The target is a diguanylate cyclase from Novimethylophilus kurashikiensis, possibly just one domain of it, and the binder is a 121-residue nanobody.

Target sequence: MLQEDAANGRARELWAWDNSAMATIDIKQQHTLGREAAKQSAEKIAQKLKRELNADYRWQGETLKFDCPGAQGGIEVGEHEVRVAVDLSFLLRPMKGRIEREIHEYLAECLG

Starting nanobody: QVQLVESGGRLVQTGGSLRLSCAASGDISGVEVMGWFRQAPGKEREFVAAISLRTPVTYYADSVAGRFTISRDNAKNTVALQMNSLKPEDTAIYYCAAVAFYSRLVYEIYWGQGTQVTVSS

Co-folded model of the target and the binder:
């Protein structure tokens, strides 16, 4: 049983694990929306990033990957939580604390 | 809406020193970070150094750590890059960069025109 699920889980965990190992910011936020509603919220965030930061984004399974000026990462959407992992260029790293705080606030607004 | 002007790039000998300067002007109230990148011919632009304008935090690329020092003069909205023990591989166009925040997560990265540094044998 675990070995059959491990093949599918391994591929998705490999992306999340690789992103986590390199991420400057790694936030987990619990929610009660369910996966599909949470994906809709993540899409709204990505559309805002596209409009305001000229970001690119795409879905890869349950993870929304994004690329902003000086930052790249993903929003991994689960049934009961989301995980936001962001790799910041060195130019943005002095602002890590502010960016983390804003991500927490956006997630609370959109998932809460 | 932020203009960045670099100065100080020139030809120097291996082992020499050089000081680059970058002045920011325009709508600079939201600028939080300034830094330097460089691009050698045929290569990708790479990070050199960055400094927070609010705290004493600095970052350096491994290739320049211990040789280069970034500093700021907030009264003049200027950052400088002191480059010591220069090597031929430091030859590049050096670009000033700035990050300005306009709201929560809305920011822009501004670039200067670049200044050429050439290190000869």
């Amino acid at each position: 049983m675990l070995q059959e699920d491990a093949a599918n889980g391994r591929a998705r965990e490999l992306w999340a694990w690789d992103n986590s190992a390199m991420a400057t910011i790694d936030i987990k936020q619990q929610h009660t929306l369910g996966r599909e509603a949470a994906k809709q919220s993540a899409e709204k965030i990505a559309q805002k990033l596209k409009r305001e930061l000229n970001a690119d984004y795409r879905w890869q399974g349950e993870t929304l990957k994004f690329d902003c000026p000086g930052a790249q990462g993903g929003i991994e959407v689960g049934e009961h939580e989301v995980r936001v992992a962001v790799d910041l260029s060195f130019l943005l790293r002095p602002m890590k604390g502010r960016i983390e705080r804003e991500i927490h606030e956006y997630l609370a607004e959109c998932l809460g | 809406q932020v203009q960045l002007v670099e100065s100080g790039g020139r030809l120097v000998q291996t082992g020499g020193s050089l000081r680059l300067s970058c002045a920011a002007s325009g709508d600079i109230s939201g600028v939080e970070v300034m830094g330097w990148f460089r691009q050698a011919p045929g290569k990708e632009r790479e990070f050199v150094a960055a400094i927070s304008l609010r705290t004493p935090v600095t970052y350096y690329a491994d290739s320049v750590a211990g040789r280069f020092t970034i500093s700021r003069d907030n009264a003049k909205n200027t950052v400088a890059l002191q480059m010591n023990s220069l090597k031929p591989e430091d030859t590049a166009i050096y670009y000033c960069a700035a990050v300005a925040f306009y709201s929560r997560l809305v920011y822009e990265i501004y670039w200067g025109q670049g200044t050429q540094v050439t290190v000869s044998s």

The site includes a target loop running from F90 to M95, a helical stretch from R98 to E109, and nearby E52, L53 and P69. Numbering is sequential along each chain, not an antibody scheme, and edits always refer to the binder. Every structure and outcome here comes from computer prediction, with nothing measured in a lab. Each trial is compared with the baseline, the best design so far.

Trial 1: what does Y59L+L105F do? Y59, in CDR2, rests on target F90, R93 and P94, while L105, in CDR3, meets target I99, E102 and Y106.

Prediction: binding is essentially unchanged, so the baseline stays. L59 loses P94, and F105 trades I99 for I103. Both positions may tolerate other hydrophobic residues, or the effects may cancel.

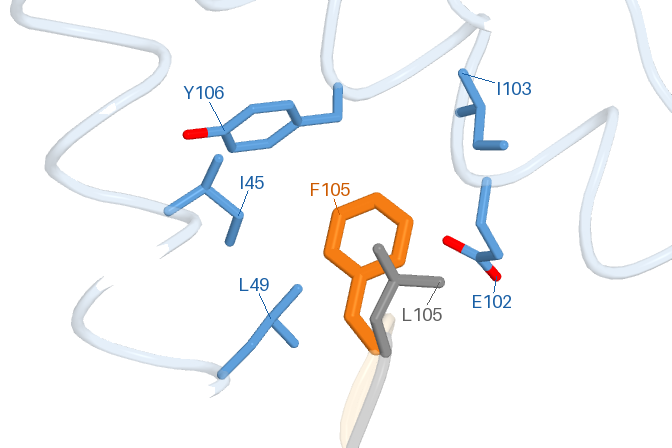
L105F near target E102, I103 and Y106, with old side chains gray, new ones orange and target residues blue. In every panel, a dashed line is a polar contact in that particular model; a bond that most other predictions lack is treated as absent in the text.

Trial 2: how about T58I, at a CDR2 position with no steady target contact?

Prediction: binding improves, and T58I joins the baseline. I58 makes no steady contact either, but binder F101 now reaches target I99. The benefit may be indirect.

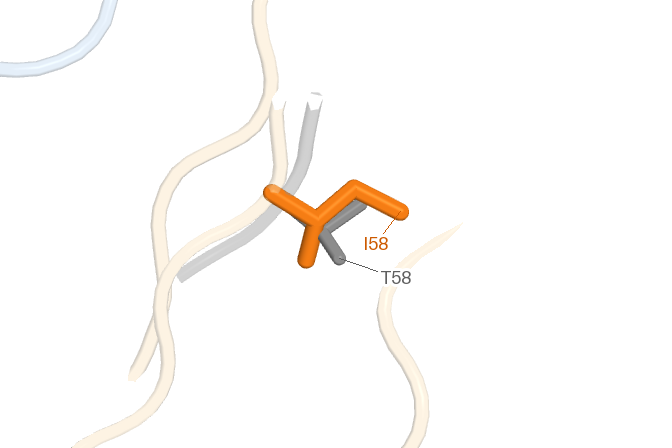
T58I, with no target residue close enough to draw.

Trial 3: what happens with A50G+V57L? In CDR2, A50 touches target L91 and V57 touches target P94.

Prediction: binding is reduced. L57 keeps P94, but G50 loses L91, and binder Y59 and F101 lose target R93 and I99, respectively. Removing alanine's methyl group may leave a gap.

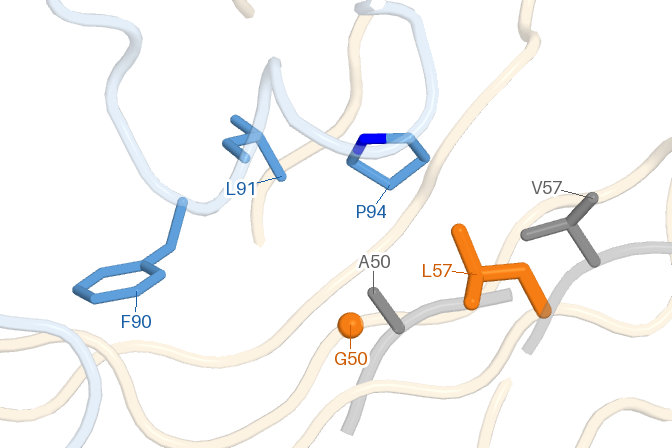
A50G+V57L near target F90, L91 and P94.

Trial 4: what about R104N+Y107F in CDR3? R104 lies against target Y106 and forms salt bridges with E102, E105 and E109. Y107 touches target L53, P69 and L92, and hydrogen-bonds to the P69 backbone.

Prediction: binding drops sharply, and the model cannot place the nanobody reliably. The positive charge and the hydroxyl group vanish together, so either loss could matter.

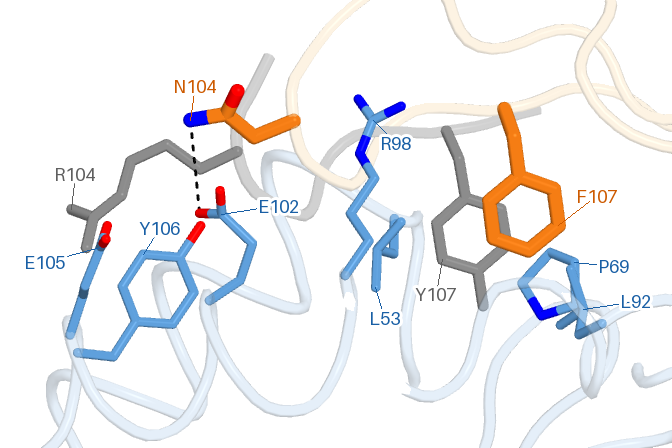
R104N+Y107F with target L53, P69, E102 and E105.

Trial 5: how does E32S+R104D+L105M fare? E32, in CDR1, touches target M95 and pairs with R98. R104 and L105 sit against the target's acidic helix.

Prediction: binding is greatly reduced. S32 keeps only M95, D104 sits beside the like-charged target E102, and M105 merely grazes target E52 and L53. Lost salt bridges and new repulsion probably contribute.

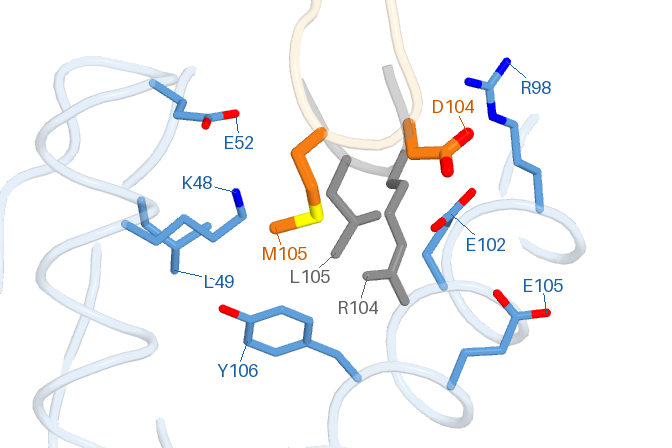
R104D+L105M with target E52, E102, E105 and Y106.

Trial 6: what does Y59N+A97K do? Y59 covers target F90, R93 and P94, and A97, in CDR3, touches target L91.

Prediction: binding weakens. N59 only brushes its old partners. K97 still meets L91, but binder V33 no longer does, and binder L105 loses target Y106. Polar side chains may suit this largely hydrophobic loop poorly.

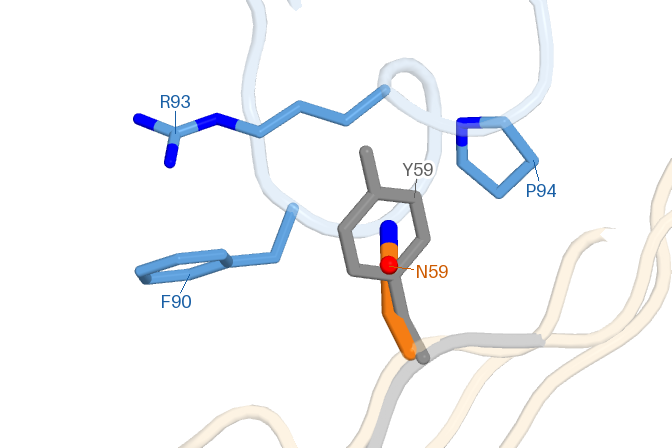
Y59N beside target F90, R93 and P94.

Trial 7: what comes of V33I+F101W? V33, in CDR1, touches target L91, P94 and M95, and F101, in CDR3, touches target M95, R98 and I99.

Prediction: the pair reduces binding. Both larger residues keep the same partners, so the contacts do not explain the decline.

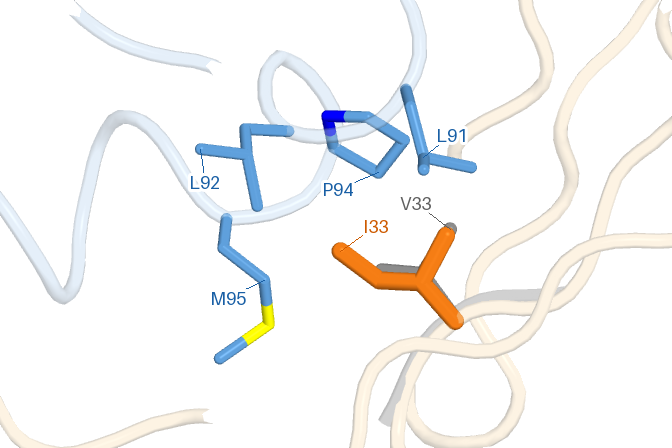
V33I beside target L91, P94 and M95.

Trial 8: and Y59W+I109V? Y59 lies on the target's F90 loop, while I109, in CDR3, spans target P69 and L91.

Prediction: binding falls steeply. W59 loses P94, V109 loses P69, and binder F101 loses target I99. Since L59 also lost P94 without an overall cost, the shorter valine or tryptophan's bulk seems a likelier cause.

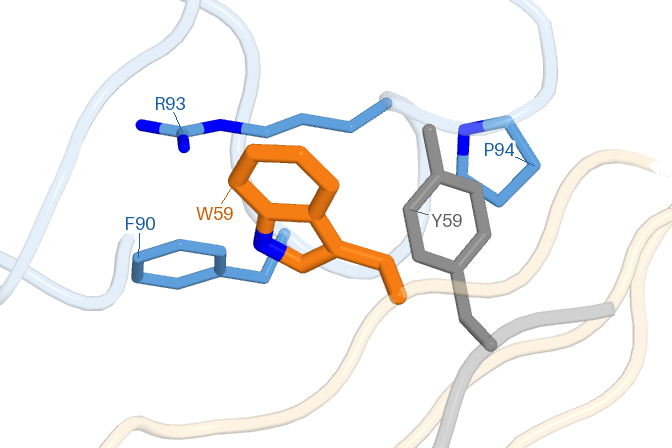
Y59W beside target F90, R93 and P94.

Trial 9: what follows from A50F+R104L? A50 touches target L91, and R104 pairs with the target's glutamates.

Prediction: binding is much reduced, with no dependable model of the complex. Phenylalanine may crowd L91, and leucine cannot form salt bridges.

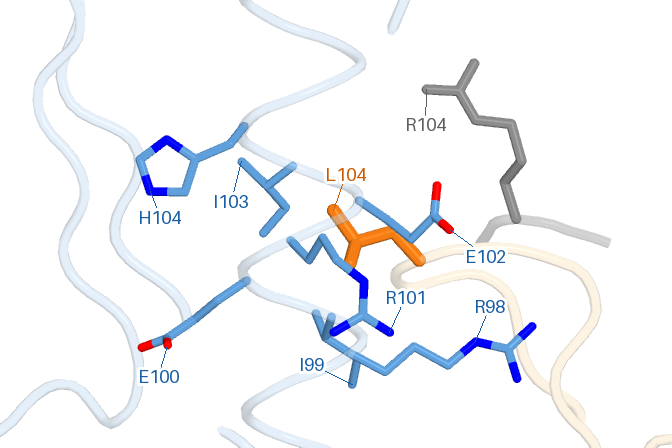
R104L overlaid on the baseline pose, near target R98, E102 and I103.

Trial 10: how about V33A+Y59V+Y107R? V33 and Y59 flank target P94, and Y107 sits among target L53, P69 and L92.

Prediction: a large reduction in binding, with the nanobody's position uncertain. Two hydrophobic side chains shrink and a third becomes charged, and their effects cannot be separated.

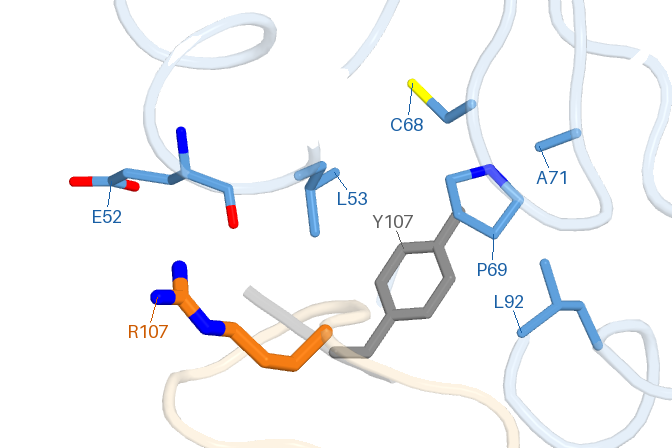
Y107R overlaid on the baseline pose, near target L53, P69 and L92.

Trial 11: what does S52D do? S52, in CDR2, just brushes target P94.

Prediction: this edit alone reduces binding greatly. D52 grazes target P94 and M95, binder R54 ends up near the like-charged target R98, and binder F101 loses target I99. A carboxylate is probably costly beside these nonpolar residues.

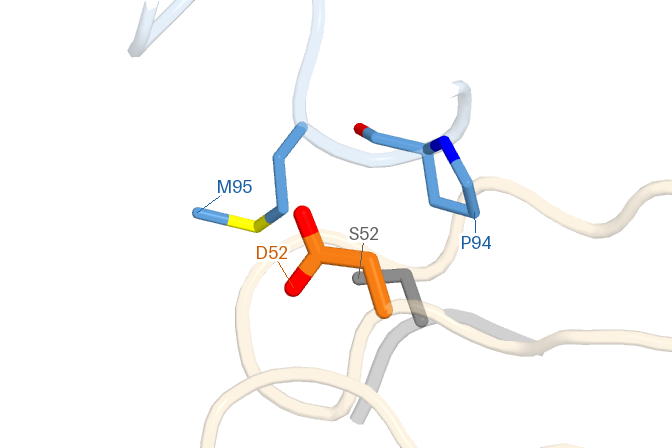
S52D next to target P94 and M95.

Trial 12: what happens with Y59L+V99M+R104H? Y59 touches target F90, R93 and P94, V99 in CDR3 touches target L91 and L92, and R104 faces the glutamates.

Prediction: binding is far weaker, and no reliable placement emerges. Y59L was tolerated in trial 1, which points toward the longer methionine or the shorter, mostly neutral histidine.

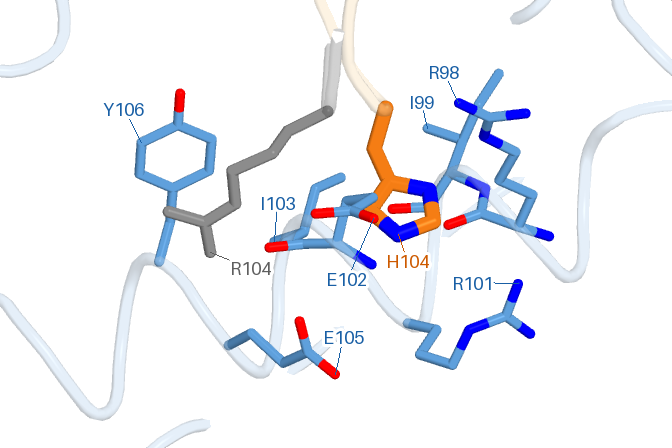
R104H overlaid on the baseline pose, near target E102, E105 and Y106.

Trial 13: what about S52A+V57I? Both positions border target P94, S52 only lightly.

Prediction: binding is improved, and both edits enter the baseline. The contacts stay the same. A more hydrophobic surface may suit the proline ring, though neither edit can be credited separately.

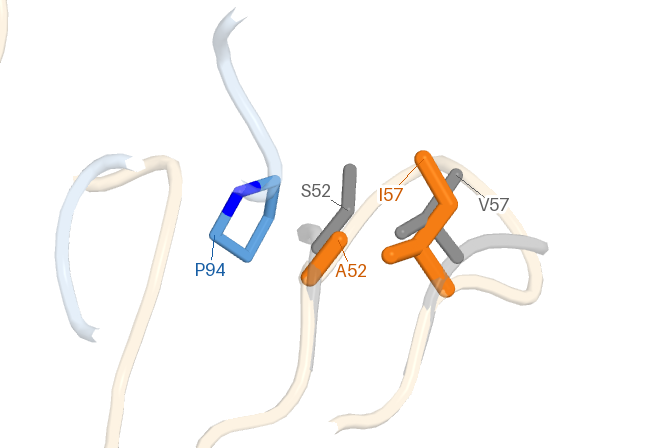
S52A+V57I around target P94.

Trial 14: what does Y107R do alone? The tyrosine nestles against target L53, P69 and L92 and hydrogen-bonds to the P69 backbone.

Prediction: binding is sharply reduced, and the model settles on no trustworthy arrangement. This hydrophobic patch likely suits an aromatic ring better than a flexible, charged chain. The edit could account for trial 10 by itself.

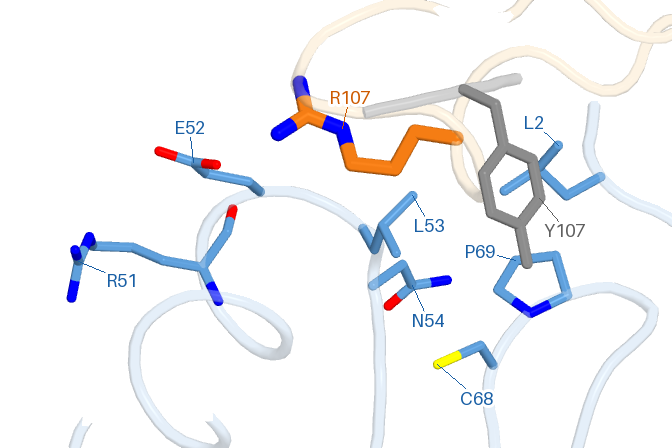
Y107R overlaid on the baseline pose, near target E52, L53 and P69.

Trial 15: how does I57T+Y107D+E108R fare? I57 touches target P94, Y107 occupies the patch by target L53, and neighboring binder E108 has no steady contact.

Prediction: binding again falls a long way, leaving the complex poorly defined. This fits a dislike of charge at binder position 107, although the other edits may contribute.

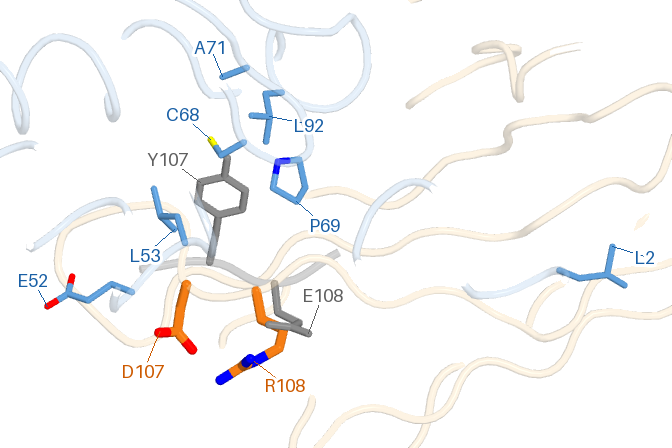
Y107D+E108R with target L53, P69 and L92.

Trial 16: what comes of T55S+S103G+Y107W? Neither T55 in CDR2 nor S103 in CDR3 has a steady contact in the baseline, while Y107 touches target L53, P69 and L92.

Prediction: binding improves, and all three edits are carried forward. W107 keeps L53, L92 and the P69 backbone hydrogen bond, and trades packing against P69 for target I99. G103 skims target R98 and E102, while S55 stays clear. Binder L105 gains target I103 and a backbone hydrogen bond with E102, although the salt bridges from binder E32 to R98 and binder R104 to E102 disappear. The larger ring and flexible glycine may together reseat CDR3.

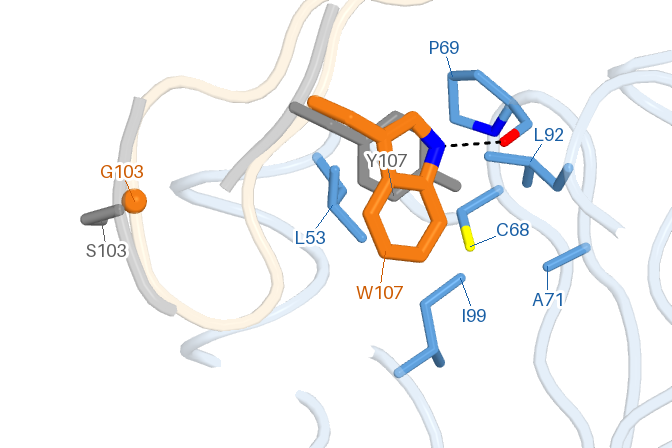
S103G+Y107W with target L53, P69, L92 and I99.

Trial 17: what does A97M+R104N+I109T do? A97 touches target L91, and I109 touches target P69 and L91. R104 now pairs with target E109, rests on E102 and Y106, and shares a backbone hydrogen bond with K48.

Prediction: binding is heavily reduced. M97 keeps L91, but T109 loses steady contact, and N104 has only backbone hydrogen bonds with K48 and E102. Losing both packing and a salt bridge probably explains it.

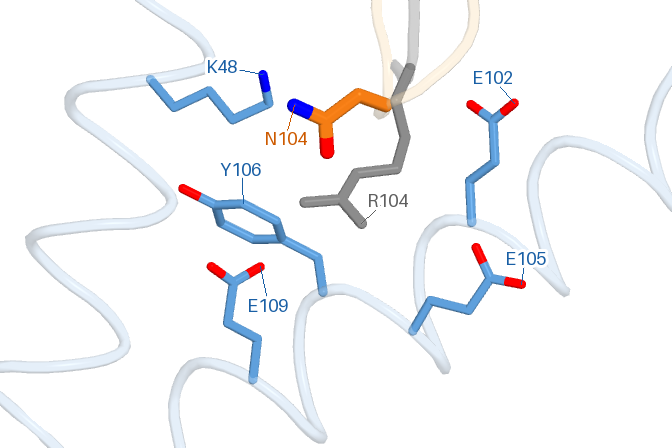
R104N with target K48, E102, Y106 and E109.

Trial 18: how about V33L+A50R+F101Y? V33 and A50 both touch target L91, and F101 rests on target M95, R98 and I99.

Prediction: binding drops substantially. The nanobody shifts, and R50 and Y101 gain hydrogen bonds to the target's F90 backbone and E102, respectively. However, L33 and R50 lose L91, and binder I57 and Y59 lose target P94. The new bonds apparently cannot repay the disrupted packing.

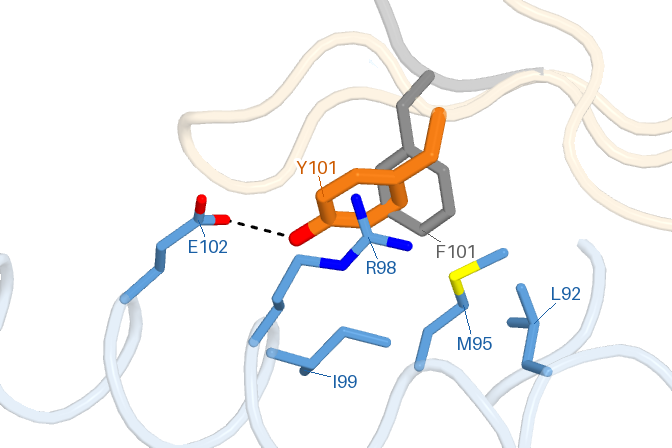
F101Y with target M95, R98, I99 and E102.

Trial 19: what happens with L105R? The leucine touches target E102, I103 and Y106 and has a backbone hydrogen bond with E102.

Prediction: binding is reduced, despite new salt bridges from R105 to target E102, E105 and E109. R105 loses I103 and the backbone bond, and approaches the like-charged target K48. Binder R104 gives up Y106 and E109 while regaining its E102 salt bridge. The two arginines may compete, at the expense of hydrophobic packing.

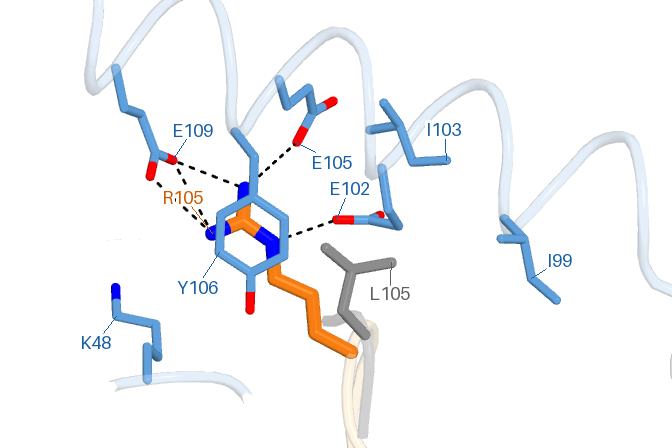
L105R with target K48, E102, E105 and E109.

The best design comes from trial 16 and carries S52A+T55S+V57I+T58I+S103G+Y107W. Its modelled interface is confident, and its predicted binding is greatly improved over the start.

Final nanobody: QVQLVESGGRLVQTGGSLRLSCAASGDISGVEVMGWFRQAPGKEREFVAAIALRSPIIYYADSVAGRFTISRDNAKNTVALQMNSLKPEDTAIYYCAAVAFYGRLVWEIYWGQGTQVTVSS

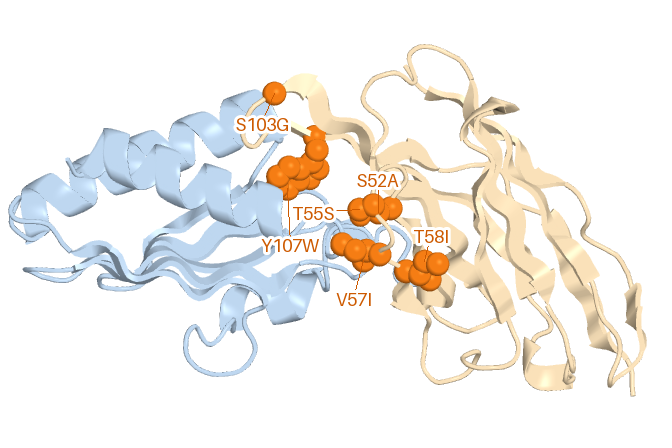
The final complex, with the target pale blue, the binder pale orange and changed side chains as orange spheres.

So what does this target want? The predictions favor a close hydrophobic fit around its F90 to M95 loop. Binder V33, A50, A97, V99 and I109 surround L91, helped by framework F37, while framework F47 meets F90. Around target P94, they favor binder A52, I57 and Y59, with I58 possibly helping indirectly.

In CDR3, they favor phenylalanine at 101, a hydrophobic residue at 105, and an aromatic at 107 that can hydrogen-bond to the target's P69 backbone. Arginine at 104 appears to suit the acidic helix: every replacement fares far worse, though always alongside other edits.

The clearest things to avoid, by these predictions, are aspartate at binder position 52 and arginine at 105 or 107. Resizing the residues around target L91 also looks risky, and extra hydrogen bonds or salt bridges do not appear to make up for lost packing.